Engineer: What surface of the target does the binder cover?

Analyst: A mostly helical face of the NifU N-terminal domain-containing protein from Hydrogenimonas, where nonpolar side chains lie among charged ones. The structures are predictions, and every change in binding comes from a computational model's assessment of them, not from measurement.

Engineer: The target sequence is: METQTGDIHSEALNHFANPKNFGPMDDADGIGTGLDNATQNYATIYLKMEGETIEKISYVARGSEDIVILGSVFTEMVIGDTLDNAWKRVDELQKELDAAYDSIEPPEIDLTKPEGEQVSAVSTQSQDGANMVLTAFRAAVRHMERKKEGIEEESFTMSISKRCPYSNSDCAAMAHVQG

The starting minibinder is: NKKSSSSSSSSSESKREKFLELLEILVQFYNGEISFEEFSRRVSGKYSIEEIYRAIIFFIFLLAKRRRQ

Co-folded model of the target and the binder:
């Protein structure tokens, strides 16, 4: 173990002060958006390919600053990688996030309390932000795949799926009640 | 929101400092420098669940980035 706490602190400050790769890209090969339908917040990722390698990657976002900061770290994670390897690393990252979420017990719904007094069982802003960034990457890849299939479009958008802490249809029912 | 928009920037800086505090505690826990009980004691009542998620998610992104670079 040779990583210093100061190294991580300095890296975090750098991402906050100078988000890396932020901005649109005019000559992108793939453009994908991860959209939160509930809020209309989003992350959009632009990919420029050199062969099978991600030559350039950039992003824009609407929502909390978490999306911008996470986009900064994510784009540095995958730039210069092959598309296949980047996809595998995204899968691994998602699994690590899910494991961390499972380790943090969700608040229980207390049926003896009114809904207004419940602790939220729905995902947090940071969970949604990470989901938007990773979904935007997948959508950008899908955009390029669809172009190869002859589908002409400016970009591809995927709506994020909210994590449900309950293992049955109760989340779907709860999501539709307010509707 | 007038002068408060500048205060909003100051508020963002205060949130940033609080986030970095939490990130340092998380790094100490990850490095084995503090136990889970000590981590829980330091964050309990000081940070909201949303602030804890924010720090953990950012940390996991950083680890993923560093792992291949």
């Amino acid at each position: 173990m040779e990583t210093q706490t100061g190294d991580i602190h300095s890296e975090a400050l750098n991402h906050f002060a100078n988000p890396k790769n932020f901005g649109p890209m005019d000559d992108a090969d793939g453009i994908g958006t991860g959209l939160d339908n509930a809020t209309q917040n989003y992350a959009t990722i632009y990919l420029k390919m050199e062969g099978e390698t991600i030559e350039k990657i950039s992003y824009v976002a609407r929502g909390s600053e978490d999306i911008v900061i996470l986009g900064s770290v994510f784009t540095e994670m995958v730039i210069g990688d092959t598309l296949d390897n980047a996809w595998k690393r995204v899968d691994e990252l998602q699994k690590e996030l899910d494991a961390a979420y499972d380790s943090i017990e969700p608040p229980e719904i207390d049926l003896t309390k009114p809904e207004g007094e419940q602790v939220s069982a729905v995902s947090t802003q940071s969970q949604d932000g990470a989901n938007m960034v990773l979904t935007a990457f997948r959508a950008a890849v899908r955009h390029m795949e669809r172009k190869k299939e002859g589908i002409e479009e400016e970009s591809f958008t995927m709506s994020i799926s909210k994590r449900c802490p309950y293992s049955n249809s109760d989340c779907a029912a709860m999501a539709h009640v307010q509707g | 929101n007038k002068k408060s928009s500048s205060s909003s920037s100051s508020s963002s800086e205060s949130k940033r400092e609080k986030f970095l505090e939490l990130l340092e505690i998380l790094v100490q826990f990850y490095n084995g420098e503090i136990s889970f009980e000590e981590f829980s004691r330091r964050v309990s009542g000081k940070y909201s669940i949303e602030e804890i998620y924010r720090a953990i998610i950012f940390f996991i992104f950083l680890l993923a980035k560093r792992r291949r670079q």

It meets the target through its first and third helices. What happens in a trial of I57Q, I60R and K65R, all in the third?

Analyst: The calculation disfavors it. Q57 gains hydrogen bonds to target Y101 and the A130 backbone, but puts a polar group beside target L70 and L97, which may be costly. R60 loses target E96, while R65 keeps the lysine's salt bridge to target E11. The starting design remains the parent, the best so far.

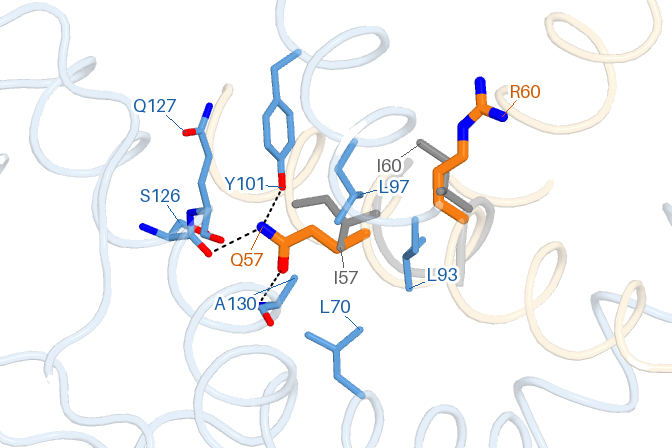
I57Q and I60R near target L70, L97 and Y101, with old side chains gray, new ones orange and target residues blue. Each close-up shows one of several predicted models, with close polar atoms joined by dashes; some don't hold up in repeat predictions, and the text doesn't count them.

Engineer: What about I60R with L20H in the first helix and Q69Y at the tail?

Analyst: This is a poorer predicted binder. H20 keeps target L13 but loses H9, and R60 again loses target E96. Y69 reaches target N85 and K88, where glutamine had no lasting contact, but that apparently does not compensate.

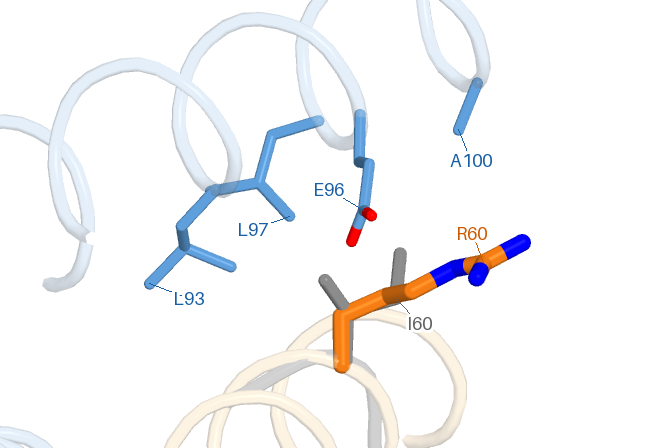
I60R beside target L93, E96, L97 and A100.

Engineer: And F19Y and E24I in the first helix, with R54D in the third?

Analyst: The set is disfavored by the calculation. Y19 adds hydrogen bonds to target D66 and S126, and I24 keeps target T5 and H9. D54 finds hydrogen bonds too, but trades a salt bridge with target D66 for two negative charges close together. That repulsion is a plausible cause.

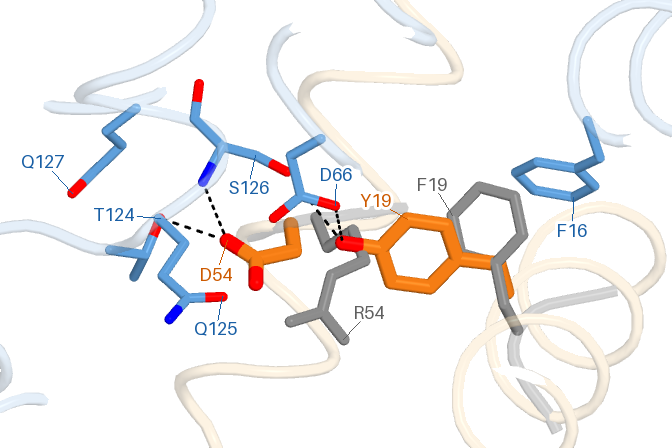
R54D and F19Y around target F16, D66 and S126.

Engineer: How do I49M, L62F and R68E fare along the third helix?

Analyst: The calculation sees no real difference, so the parent stays. Either residue at 49 only grazes target I104. F62 adds target I8 and A12 to the leucine's E11 and V73. E68 removes a positive charge near target R89, but also loses the contact.

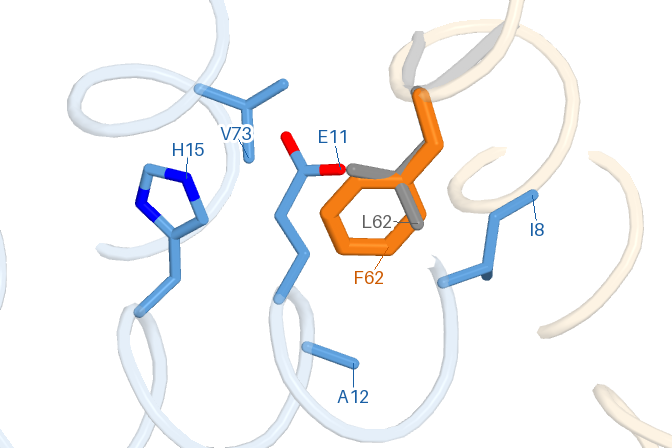
L62F among target I8, E11, A12 and V73.

Engineer: What of V27T in the first helix, with K65F and R68Q in the third?

Analyst: They give a poorer predicted binder. Valine rests against target T5 and I8, whereas the more polar threonine merely brushes I8. F65 keeps the lysine's neighbors without its salt bridge, and Q68 touches target M77 and R89. No single replacement can be blamed.

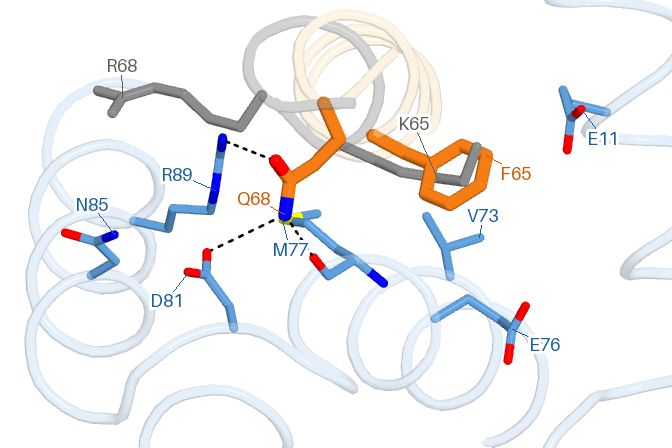
K65F and R68Q near target E11, M77 and R89.

Engineer: Suppose the trial is L20I in the first helix, with F59L and R67M in the third?

Analyst: The calculation disfavors that combination. I20 retains target H9 and L13, and position 59 stays at the fringe of target I8. The clearest loss is the salt bridge from binder R67 to target E96, which uncharged methionine cannot make.

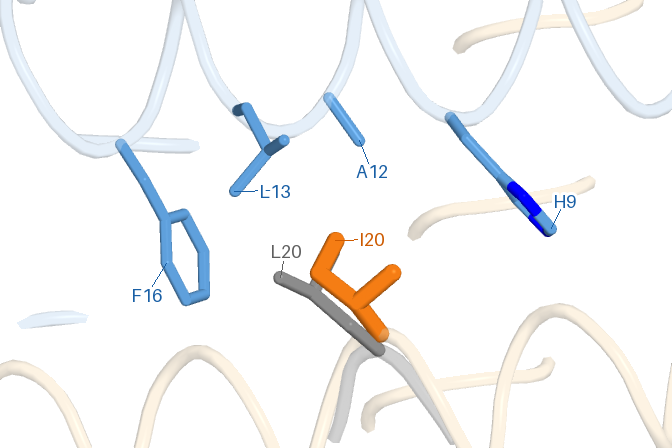
L20I beside target H9, A12, L13 and F16.

Engineer: What do F19M, K65I and Q69S do?

Analyst: The result is a poorer predicted binder. M19 still meets target F16, and S69, like glutamine, has no lasting partner. I65 keeps target V73 and M77 but loses E11 and E76. Its short side chain, branched next to the backbone, may fit this spot badly.

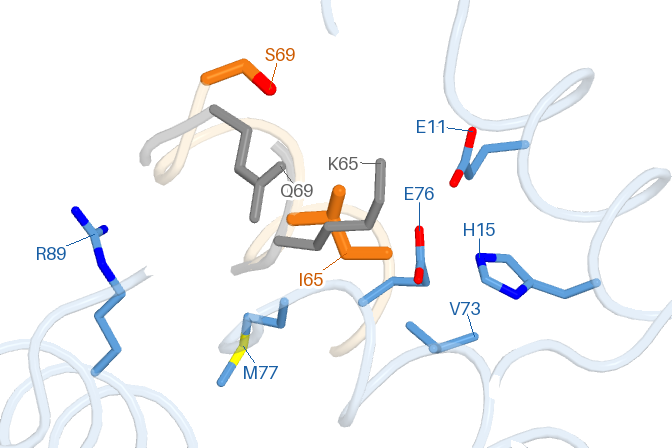
K65I and Q69S with target E11, V73, M77 and R89.

Engineer: And R54N, I56W and R68D, all in the third helix?

Analyst: These are disfavored by the calculation. W56 makes fuller contact with target A100, while D68 loses target R89. N54 hydrogen-bonds to target S126 but gives up the D66 salt bridge. Both replacements tried at 54 lose that pairing, which suggests a positive charge is useful there.

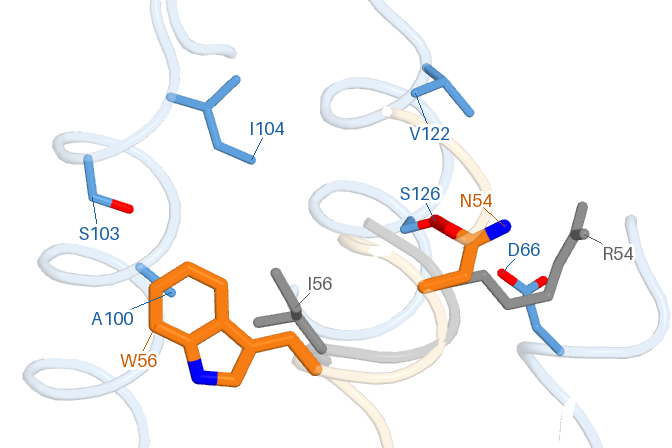
R54N and I56W near target D66, A100 and S126.

Engineer: Where do L20M, E50F and I60L leave things?

Analyst: About level with the parent in the calculation, so they are not kept. M20 adds target A12 to H9 and L13. At the start of the third helix, F50 touches target T124 as glutamate does, and L60 preserves target E96 and L97. Similar contacts fit a similar outcome.

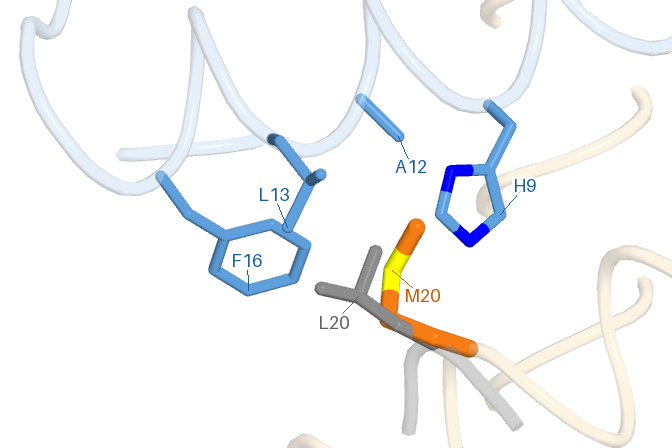
L20M beside target H9, A12 and L13.

Engineer: What about Y53V, I57V and I60P in the third helix?

Analyst: That is a far poorer predicted binder. Tyrosine spans target Y101, I104, T124 and Q127, whereas V53 reaches only Q127. V57 loses target L97, and P60 loses target E96. Proline also lacks the backbone hydrogen that a helix needs, so distortion may add to the lost contact.

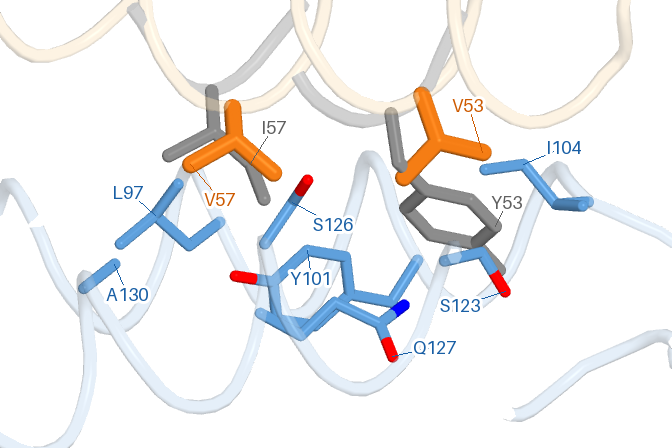
I57V and Y53V near target L97, Y101, I104 and Q127.

Engineer: And F61M, K65E and R68S further along that helix?

Analyst: The calculation disfavors them. F61 fills a nonpolar pocket of target L70, V73, F74, L93, L97, A130 and L134, and methionine retains only L70, F74 and L93. E65 hydrogen-bonds to target H15, but loses the E11 salt bridge and sits near the like-charged E76. S68 bonds to the target's M77 backbone. Both the emptier pocket and the repulsion could contribute.

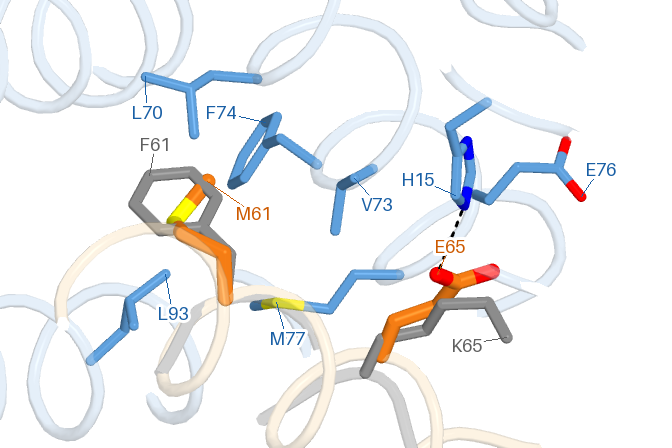
F61M and K65E among target L70, F74, E76 and L93.

Engineer: How does a trial of L20F, F58Y and R66I turn out?

Analyst: It is a better predicted binder and becomes the parent. F20 adds target A12 to H9 and L13. In the third helix, Y58 shifts from target A12 and V73 toward F16 and L70, keeping I69, and its hydroxyl bonds to target D66. I66 stays against target D7, I8 and E11 without the arginine's hydrogen bond or salt bridge. Fuller nonpolar contact plus the new bond may explain the gain, though the credit belongs to the set.

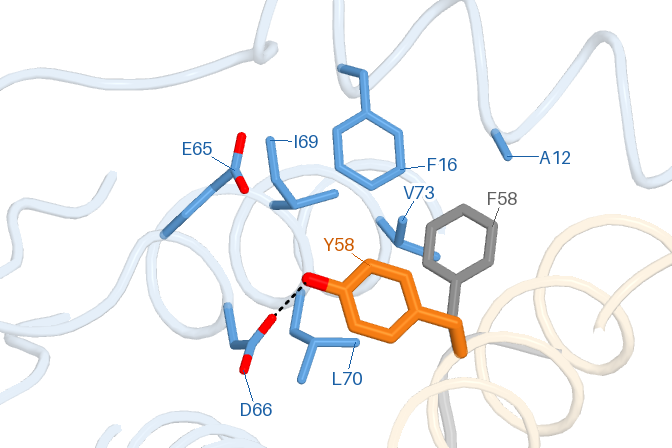
F58Y among target F16, D66, I69 and L70.

Engineer: On that parent, what do L62I, I66L and R68K do?

Analyst: The calculation rates them about the same, and they are dropped. I62 keeps the leucine's partners, while L66 loses target I8. K68, like arginine in this parent, hydrogen-bonds to the target backbone around I79. These conservative replacements seem tolerated.

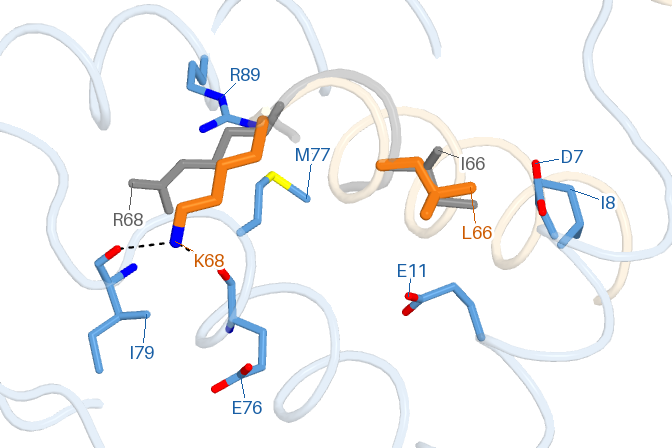
R68K and I66L near target I8, E11, I79 and R89.

Engineer: And I56T, I57V and I60R in the middle of the third helix?

Analyst: Neither favored nor disfavored, so the parent stands. T56 loosens contact with target I104, and V57 loses target L97. This time R60 forms a salt bridge with target E96, perhaps offsetting those losses. Since I57V is tolerated here, the earlier large drop more likely reflects Y53V or I60P.

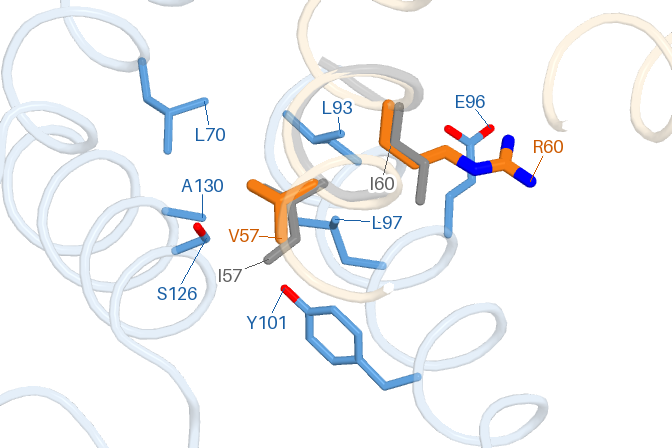
I57V and I60R beside target L70, E96 and L97.

Engineer: What about F19P and L23K in the first helix, with S44A in a loop?

Analyst: The calculation strongly disfavors them. P19 loses target F16, and K23 swaps nonpolar contact with target I8 for a hydrogen bond to H9. Position 44 stays clear of the target. Binder F20 and V27 also lose contacts, suggesting that the proline or the new charge unsettles the first helix.

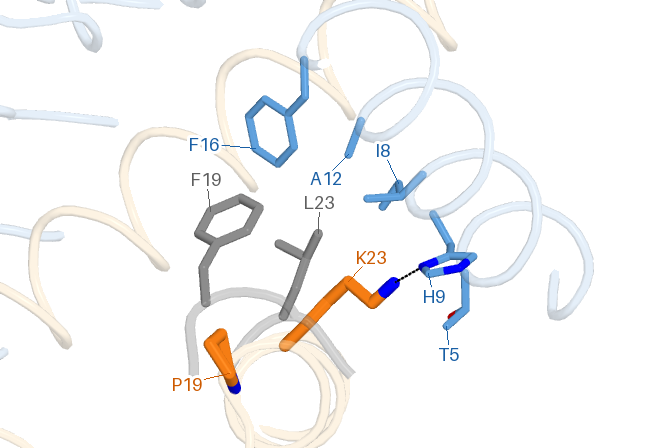
L23K and F19P near target I8, H9 and F16.

Engineer: And F19L, K65L and I66V?

Analyst: These are favored by the calculation and carried forward. L19 keeps target F16, and V66 keeps target D7 and I8 but loses E11. L65 gives up the E11 salt bridge and lies against target H15, V73, E76 and M77. That bridge therefore seems dispensable, and leucine may fit better than isoleucine or phenylalanine did. However, those trials had a different parent and other replacements, and the contacts alone do not explain the gain.

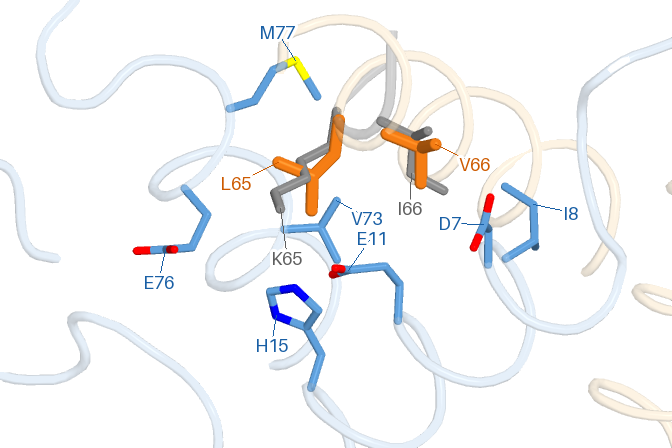
K65L and I66V near target I8, H15, V73 and M77.

Engineer: Which design comes out best overall?

Analyst: That one, a better predicted binder than the start, with a confidently modelled interface. It carries F19L, L20F, F58Y, K65L and R66V, and its sequence is: NKKSSSSSSSSSESKREKLFELLEILVQFYNGEISFEEFSRRVSGKYSIEEIYRAIIYFIFLLALVRRQ

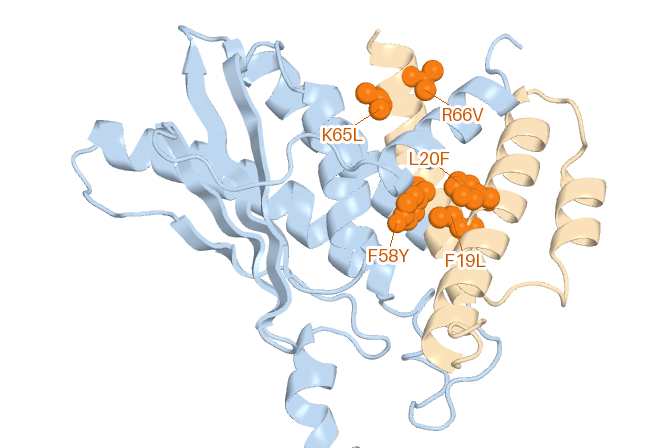
The final complex, with the target pale blue, the binder pale orange and side chains that differ from the start as orange spheres.

Engineer: So what does this target want from a binder?

Analyst: The predictions favor a largely nonpolar third helix. Binder F61 fills the pocket around target L70, F74 and L134, I57 or a similar aliphatic residue sits alongside, and Y53 covers target Y101 and I104. Nonpolar residues at binder 62 and 66 cover target I8, and leucine at 65 suits target V73 and M77. Target D66 is best met by a positive charge at binder 54 and a tyrosine hydroxyl at 58. From the first helix, L19, F20 and V27 cover the target's stretch from T5 to F16.

The predictions weigh against prolines within either helix, acidic residues beside target D66 or E76, reduced contact at binder 53 or 61, and polar residues at 23 or 27. Extra hydrogen bonds often fail to offset such losses. Every trial combines replacements, so each preference for a single position remains an inference.